# Fitting a helical minibinder to an IDEAL domain

How can a helical protein cover a surface where greasy and aromatic side chains lie among polar and charged ones? Burying a hydrophobic patch pays only if the shapes fit, and burying a polar group usually requires a hydrogen-bond partner. Here the problem is posed by an IDEAL domain-containing protein from Alicyclobacillus, and the binder has 88 residues.

Target sequence: MDTQLKYGDWVSFLFQHRALLGFIVKSMPDKQSYVIFVPETGKHYTCPAVMAIPEEPILKKSDVQALIDLSLDLKDEDWFHELSSQYLGIQGTSTCDNTT

Starting binder: SKFKLKKAIILYGLYNFVKFMARELGSKKIRKLFKKYMKKMLKANSKEELKKIFYEFLKELEEKYKSSKAKEYIKILRMIFEGMVKNL

Backbone model:
């Protein structure tokens, strides 16, 4: 028995040549499948269990940007600052010196 | 801190699921209600505090939305949350 994924477990899977990141919202053992909700698309996908790869979620720049926008909507200045600092870290290091 | 990062990821996932849920139930107020509790959850400094606030959200949601469709989504949302915070 390999790992059995449970509600809320984060997974990645390939859909139409895209790697999508989501979490389990339903198990269908009779069909050896999971239903996965993908926050980026706002949609549910039925995925064969063998294709769902457990992952620790890593927020992409677009995900962190969405959280920054939410922090502004909530007027949470401390959270905004924290997320903005994390966003800069995700961008990585420029190879050019920055004069500004 | 790992706690704040994991919390942010959980809230990102939950917020997007709540948006889907609000659309399915035809209620703009569900998103507004979650945002109220999300402001409190952002200030939580422990797993136990986060859980307390989220369960208060679920209780209010159960009180306001009684359809069988709403009950099913609330059940799913509870199970997702419990799975996500397991390793928090």
């Amino acid at each position: 028995m390999d790992t059995q994924l449970k509600y809320g477990d984060w997974v990645s899977f390939l859909f139409q040549h895209r790697a999508l990141l989501g979490f389990i919202v339903k198990s269908m053992p009779d069909k050896q499948s999971y239903v996965i909700f993908v926050p980026e698309t706002g949609k549910h996908y039925t995925c064969p269990a063998v294709m769902a790869i457990p992952e620790e979620p890593i927020l992409k720049k677009s995900d962190v940007q969405a959280l920054i926008d939410l922090s502004l909507d909530l007027k949470d200045e401390d959270w905004f600052h924290e997320l903005s600092s994390q966003y800069l870290g995700i961008q990585g290091t420029s190879t050019c010196d920055n004069t500004t | 801190s790992k706690f704040k990062l994991k919390k942010a990821i959980i809230l990102y996932g939950l917020y997007n699921f709540v948006k889907f849920m609000a659309r399915e139930l035809g209620s703009k107020k569900i998103r507004k209600l979650f945002k109220k509790y999300m402001k409190k959850m952002l200030k939580a400094n422990s797993k136990e505090e986060l859980k307390k606030i989220f369960y208060e959200f679920l209780k209010e949601l159960e009180e306001k939305y009684k359809s069988s469709k709403a009950k099913e989504y609330i059940k799913i949302l509870r199970m997702i949350f419990e799975g996500m915070v397991k390793n928090l």

Nothing here is measured experimentally: the structures and binding effects are all computed. In each round, a script mutates the baseline, the best design so far, and the variant is compared with it. Mutated residues always belong to the binder.

## Across the target's strands and helices

Round 1. Binder Ile80, in helix 4, rests on target Phe23 and Val25. What happens on mutating Ile80 to Phe?

Result: A large loss is predicted, and the starting design remains the baseline. The variant has no reliable binding pose. The rigid ring may be too bulky for this spot on the strands.

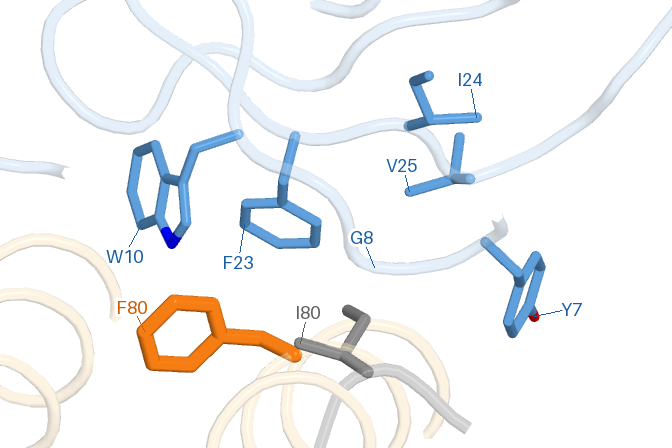
Ile80 to Phe near target Phe23 and Val25, with the old side chain gray, the new one orange and target residues blue. These views use one predicted model apiece and draw its polar contacts as dashes; only those that persist from model to model count as bonds in the text.

Round 2. Binder Tyr12, in helix 1, touches target Pro39, Leu59 and Leu67 and hydrogen-bonds to Asp63. Leu42, in helix 2, meets target Trp79, while Gly83, in helix 4, grazes target Tyr7. What follows from Tyr12 to Phe, Leu42 to Thr and Gly83 to Leu?

Result: The trio is predicted to weaken binding and is dropped. The pose shifts, with Thr42 bonding to target Asp76 and Leu83 reaching the strands. Phe12 has no hydroxyl for Asp63, a possible cost that these added contacts may not repay.

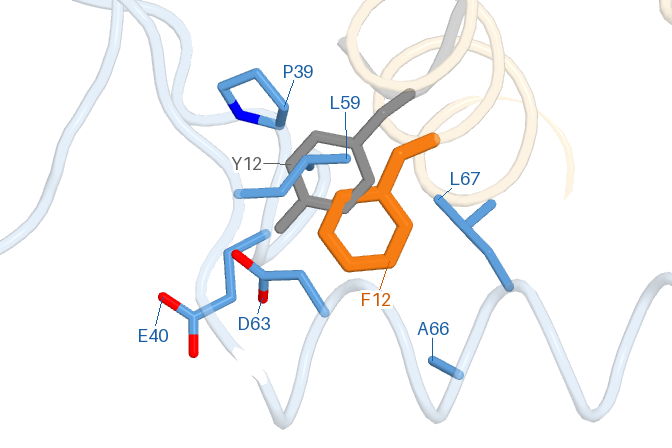
Tyr12 to Phe, with target Pro39, Leu59, Asp63 and Leu67.

Round 3. Binder Phe20, in helix 1, lies against target Phe37 and His44. In helix 4, Ile76 skims target Val25 and Met79 touches target Tyr7. How do Phe20 to Trp, Ile76 to Thr and Met79 to Asn fare?

Result: This is a predicted gain, and all three mutations enter the baseline. Their partners are unchanged, so the contacts offer no clear explanation. The broader indole may cover the target's rings better, but no mutation can be credited alone.

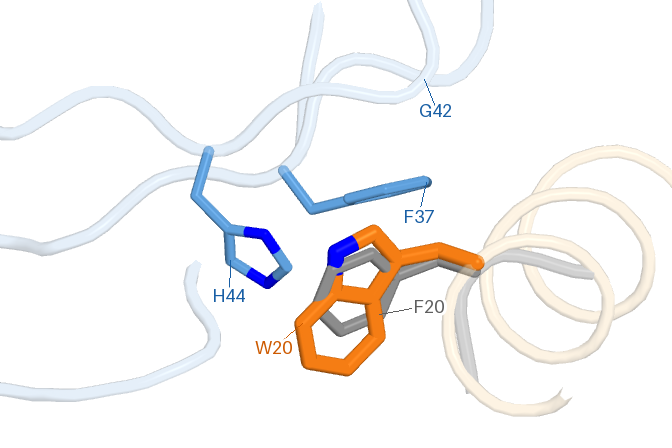
Phe20 to Trp, with target Phe37, Gly42 and His44.

Round 4. Binder Ile9, in helix 1, nestles against target Trp10, Pro57 and Leu59. Lys35, in helix 2, forms a salt bridge with target Asp73, and Ile80 covers target Phe23 and Val25. What about Ile9 to Thr, Lys35 to Tyr and Ile80 to Gly?

Result: The set is predicted to destabilize the complex greatly and is discarded. Thr9 loses Trp10, Gly80 leaves both its partners, and Tyr35 trades the salt bridge for a hydrogen bond to target Asp76. Lost hydrophobic packing probably contributes.

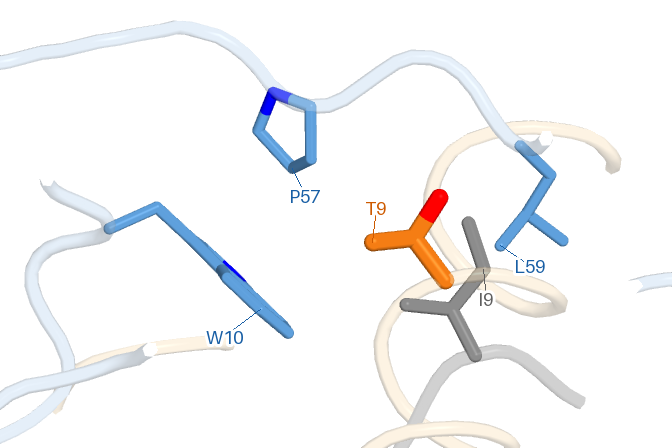
Ile9 to Thr, with target Trp10, Pro57 and Leu59.

## The middle of binder helix 1

Round 5. Binder Gly13 lightly touches target Trp10, Phe23, Phe37 and Pro39. What does Gly13 to Val do?

Result: The predicted loss is large, so glycine stays. No dependable pose emerges. The helix probably lies too close to the target here to admit a branched side chain.

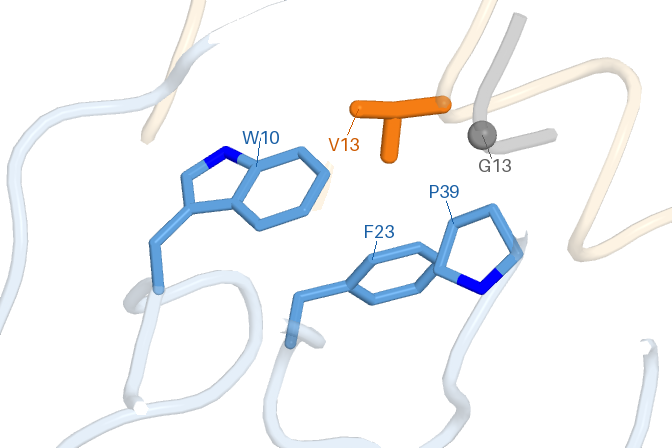
Gly13 to Val, with target Trp10, Phe23 and Pro39.

Round 6. Near that glycine, binder Tyr15 leans on target Leu70, while Thr76 only brushes target Val25. What is the effect of Gly13 to Glu, Tyr15 to Lys and Thr76 to Leu?

Result: Together they are predicted to weaken binding sharply, and none is kept. Glu13 meets target Trp10 but brings its negative charge near Asp63, and Lys15 finds no steady partner. Binder Ile9 and Tyr12 also lose contacts, which again suggests crowding at position 13.

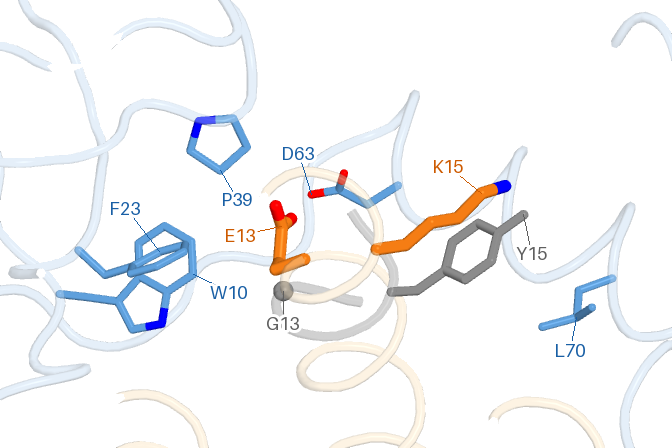
Gly13 to Glu and Tyr15 to Lys, with target Trp10, Asp63 and Leu70.

Round 7. Binder Tyr12 spans target Pro39, Leu59, Asp63 and Leu67; Phe17 covers target Val25 and Phe37; and Trp20 meets target Phe37 and His44. How does the complex respond to Tyr12 to Ala, Phe17 to Leu and Trp20 to Ala?

Result: A large predicted loss leaves the baseline in place. The variant cannot be positioned reliably on the target. Removing these rings together probably takes away too much packing surface, although their separate shares are unknown.

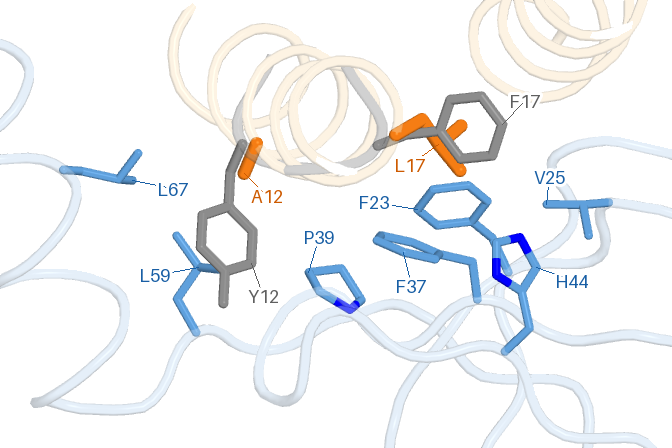
Tyr12 to Ala and Phe17 to Leu, overlaid on the earlier design's pose, with target Val25, Phe37, Pro39 and Leu67.

## Binder helix 4 and the start of helix 1

Round 8. Binder Lys71, in helix 4, has no lasting contact with the target. Does Lys71 to Gln matter?

Result: Predicted binding is essentially unchanged, and the baseline keeps lysine. Gln71 also has no steady partner, which probably explains why removing the charge matters so little.

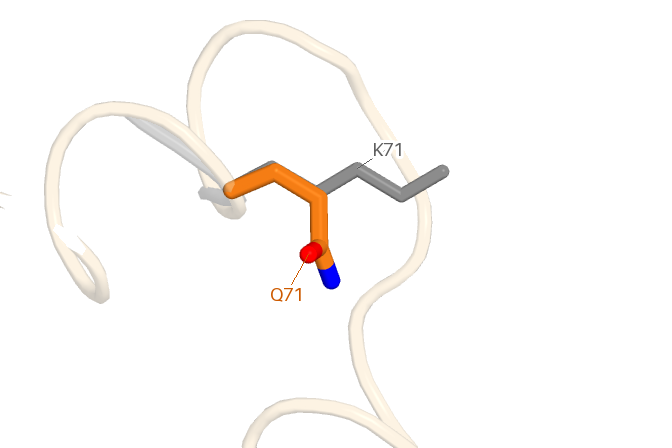
Lys71 to Gln, with no target residue close enough to draw.

Round 9. Binder Ala8, in helix 1, just reaches target Leu67 and Trp79. What comes of Ala8 to Gln?

Result: This mutation is predicted to stabilize the complex greatly, and it joins the baseline. Gln8 lies against Leu67 and hydrogen-bonds to target Trp79 and Gln86, while binder Phe17 picks up target Phe23. Glutamine seems to suit this mixed site because its methylenes can cover a leucine while its amide reaches polar partners.

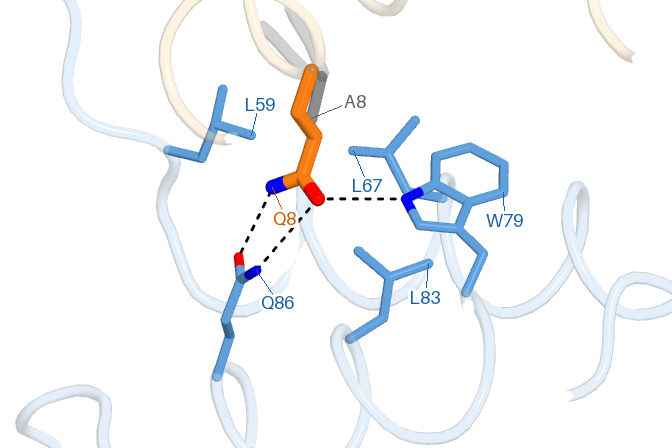
Ala8 to Gln, with target Leu67, Trp79 and Gln86.

Round 10. Binder Asn79 sits against target Tyr7. What does the added charge of Asn79 to Asp do?

Result: No real change in binding is predicted, and asparagine stays. Asp79 still touches Tyr7, suggesting that this contact tolerates either a neutral or an acidic group of similar shape.

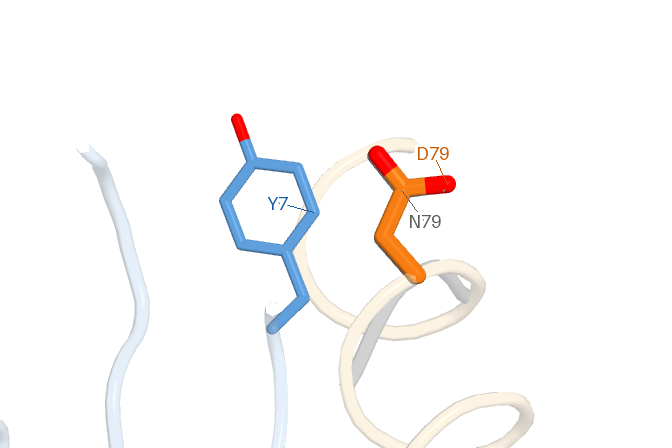
Asn79 to Asp, with target Tyr7.

## Around target Phe37 and Pro39

Round 11. Binder Asn16, in helix 1, touches target Phe37 and Pro39. How does Asn16 to Thr compare?

Result: The two are about level in predicted binding, so the baseline stands. Thr16 keeps Pro39 but not Phe37. Binder Phe17 loses target Phe23 while Lys35 gains target Leu70, and these small changes may offset one another.

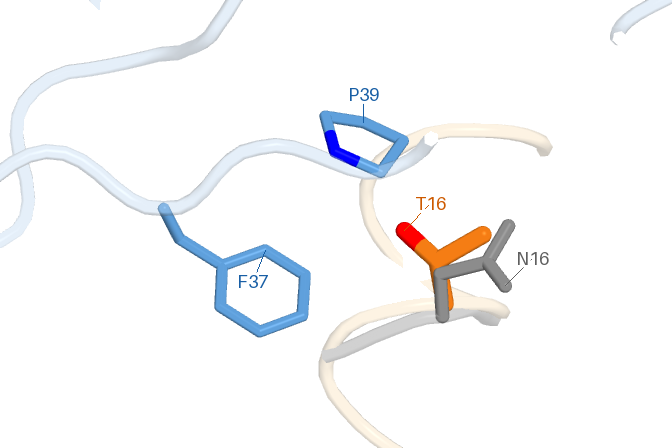
Asn16 to Thr, with target Phe37 and Pro39.

Round 12. Binder Asn16 and Trp20 share target Phe37, and Thr76 skims target Val25. What happens with Asn16 to Val, Trp20 to Phe and Thr76 to Lys?

Result: The combination is predicted to destabilize the complex and is set aside. The mutated positions keep their partners, but binder Phe17 loses target Phe23 and Val25. The cost may therefore be indirect, arising from a disturbed neighbor.

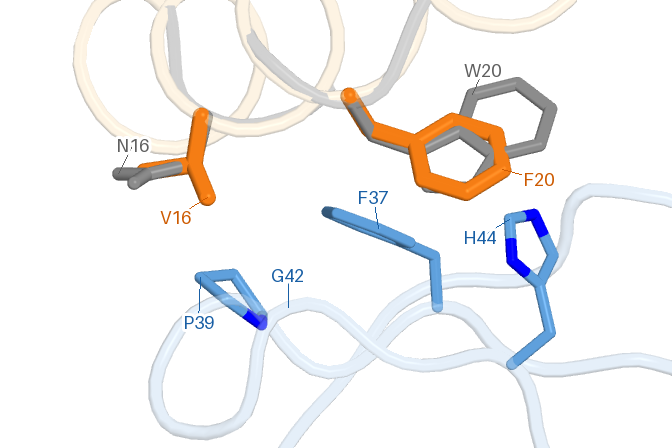
Trp20 to Phe and Asn16 to Val, with target Phe37, Pro39 and His44.

## From the target's helices to its strands

Round 13. Binder Tyr12 bonds to target Asp63 amid hydrophobic neighbors, Tyr15 rests on target Leu70, and Gly83 grazes target Tyr7. What do Tyr12 to Asn, Tyr15 to Leu and Gly83 to Trp bring?

Result: They bring a large predicted loss and are not retained. Asn12 loses Asp63 and target Pro39, Leu15 hardly reaches Leu70, and binder Gln8 loses its bond to target Gln86. Trp83 adds contacts from target Lys6 to Asp9, apparently too little to offset the loosening along helix 1.

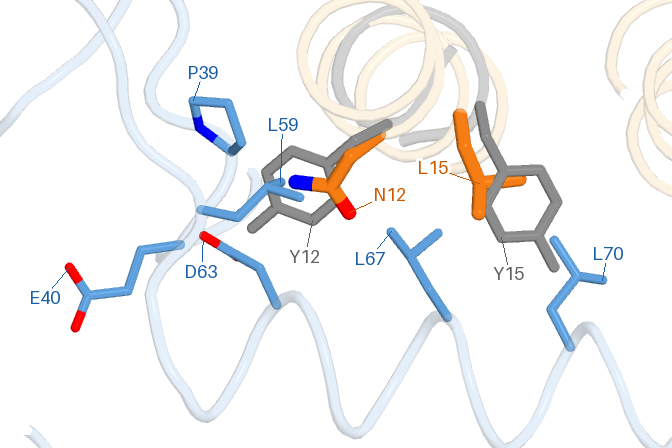
Tyr12 to Asn and Tyr15 to Leu, with target Pro39, Asp63, Leu67 and Leu70.

Round 14. Binder Gln8 touches target Leu67 and bonds to Trp79 and Gln86. Trp20 meets target Phe37 and His44, and Asn79 meets target Tyr7. How do Gln8 to Leu, Trp20 to Phe and Asn79 to Leu perform?

Result: The variant is predicted to weaken binding markedly, so the baseline holds. Phe20 and Leu79 keep their partners, whereas Leu8 retains only target Trp79 and cannot make the amide's hydrogen bonds. That is the likeliest cause, though it is not isolated here.

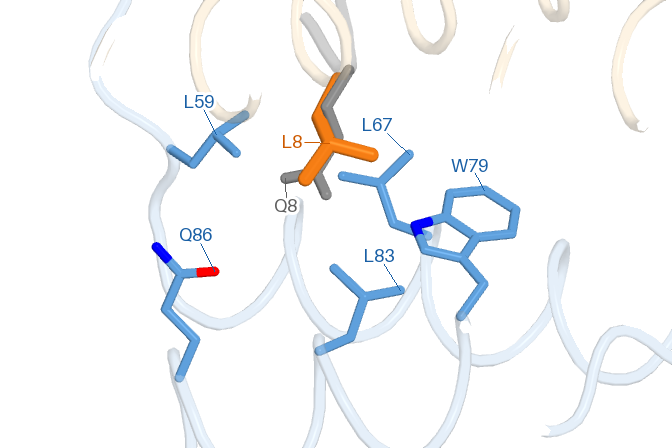
Gln8 to Leu, with target Leu67, Trp79 and Gln86.

Round 15. Binder Trp20 covers target Phe37 and His44, Lys39 in helix 2 touches target Leu74, and Thr76 brushes target Val25. What about Trp20 to Ser, Lys39 to Tyr and Thr76 to Tyr?

Result: A loss is predicted, and the mutations are dropped. Ser20 misses His44, and Tyr39 has no steady contact. Tyr76 settles against target Val25 and Lys26, but that seems insufficient compensation.

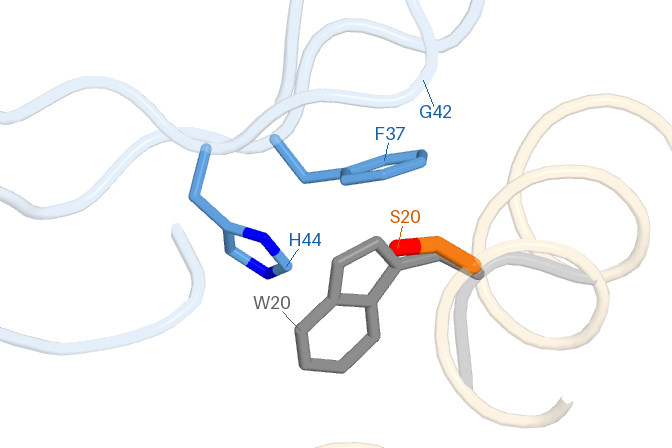
Trp20 to Ser, with target Phe37, Gly42 and His44.

Round 16. Binder Tyr15 meets target Leu70, and Phe17 covers target Phe23, Val25 and Phe37. From helix 2, Met38 reaches target Leu70, Leu74 and Trp79. What follows from Tyr15 to Glu, Phe17 to Asn and Met38 to Gln?

Result: These changes are predicted to destabilize the complex severely and are rejected. No trustworthy pose is found. Polar groups facing these greasy patches would probably shed water without finding hydrogen-bond partners in return.

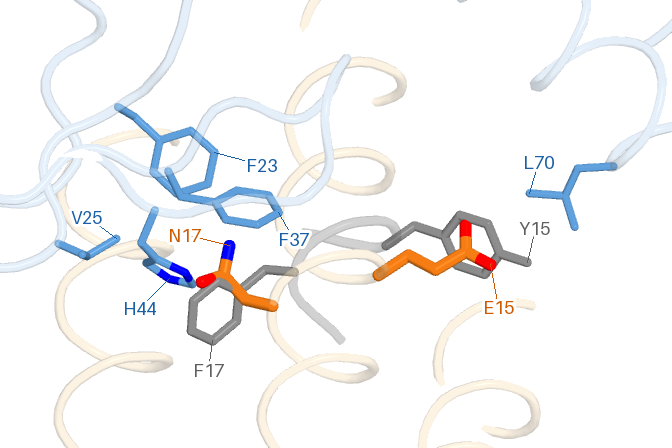
Phe17 to Asn and Tyr15 to Glu, with target Phe23, Val25, Phe37 and Leu70.

Round 17. Binder Gln8 bonds to target Trp79 and Gln86, and Tyr12 to target Asp63, while Ala22 has no steady partner. What is the effect of Gln8 to Leu, Tyr12 to Phe and Ala22 to Ser?

Result: The baseline stays, as the predicted loss is large. Leu8 makes only glancing contacts, Phe12 keeps just target Pro39, and Ser22 remains without a partner. The missing hydrogen bonds may normally help seat the surrounding hydrophobic contacts.

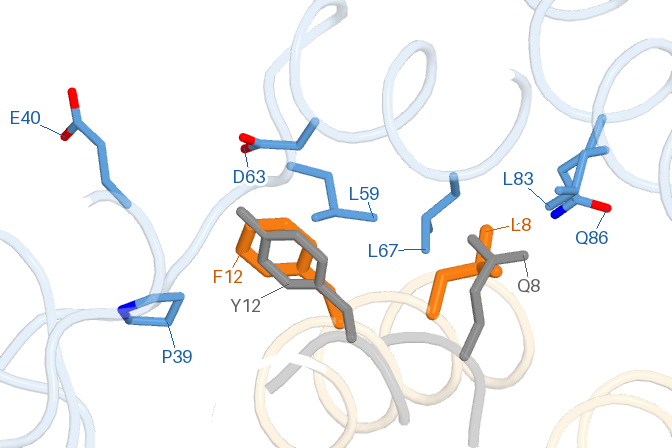
Tyr12 to Phe and Gln8 to Leu, with target Pro39, Asp63, Leu67 and Gln86.

Round 18. Binder Asn16 touches target Phe37 and Pro39, Asn79 touches target Tyr7, and Ile80 rests on target Phe23 and Val25. How do Asn16 to Trp, Asn79 to Ile and Ile80 to Leu fare?

Result: This set is predicted to weaken binding and is not carried forward. The old partners remain and Leu80 adds Tyr7, but binder Met84 loses target Trp10. Altered shapes may have nudged helix 4, though the cause is uncertain.

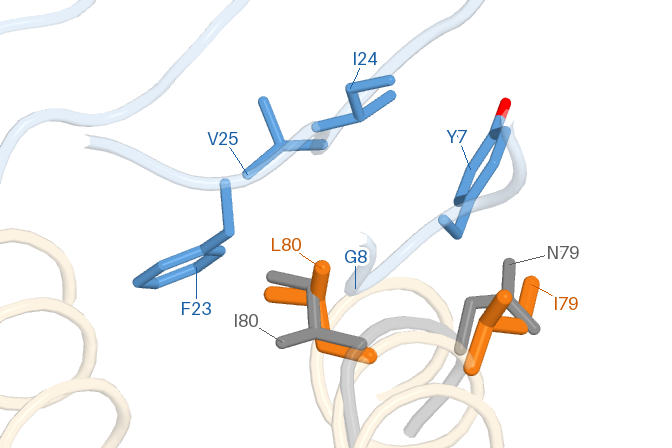
Ile80 to Leu and Asn79 to Ile, with target Tyr7, Phe23 and Val25.

Round 19. Binder Trp20 lies against target Phe37 and His44. What does Trp20 to Arg do?

Result: Predicted binding hardly changes, and tryptophan is retained. Arg20 keeps Phe37 and exchanges the His44 contact for a hydrogen bond to the backbone of target Gly42. Its long chain and polar tip seem to offer comparable value by different chemistry.

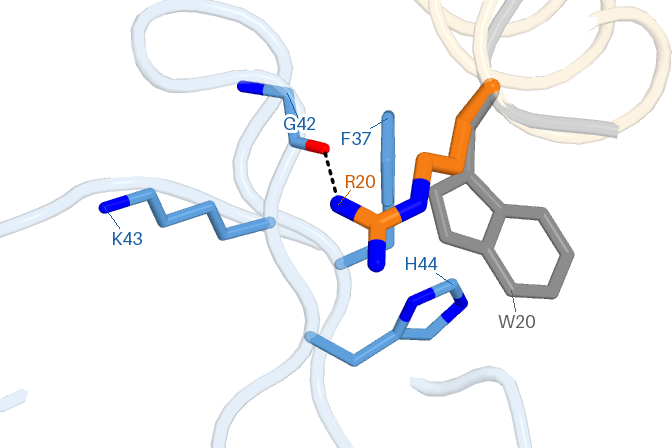
Trp20 to Arg, with target Phe37, Gly42 and His44.

## What the target wants

The best design is the one from round 9, carrying Ala8 to Gln, Phe20 to Trp, Ile76 to Thr and Met79 to Asn. It shows a large predicted gain over the start, with a confidently modelled interface.

Final binder: SKFKLKKQIILYGLYNFVKWMARELGSKKIRKLFKKYMKKMLKANSKEELKKIFYEFLKELEEKYKSSKAKEYIKTLRNIFEGMVKNL

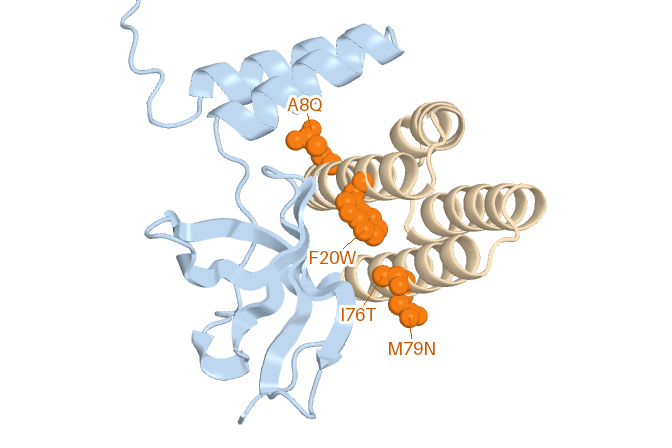
The whole final complex, with the target pale blue, the binder pale orange and side chains that differ from the start as orange spheres.

The predictions favor a binder whose helix 1 combines hydrophobic packing with well-placed hydrogen bonds. The clearest preferences are glutamine at position 8, reaching target Trp79 and Gln86, and glycine at position 13, where space appears tight. Tyr12 supplies a ring and a hydroxyl for target Asp63, while Ile9, Tyr15 and Phe17 cover hydrophobic patches, though these were changed only in combinations. Position 20 accepts tryptophan or arginine beside target Phe37, and position 16 accepts asparagine or threonine.

In the modelled complex, binder helix 2 covers target Leu70, Leu74 and Trp79 with Met38 and Leu42, while binder Lys4 and Lys35 pair with target Glu82 and Asp73. On helix 4, Ile80 and Met84 cover the strands, and positions 71 and 79 tolerate the polar swaps tried.

The predictions argue against a side chain at position 13, phenylalanine at 80, loss of the hydrogen-bonding groups at 8 and 12, and small or polar replacements for several hydrophobic contacts at once.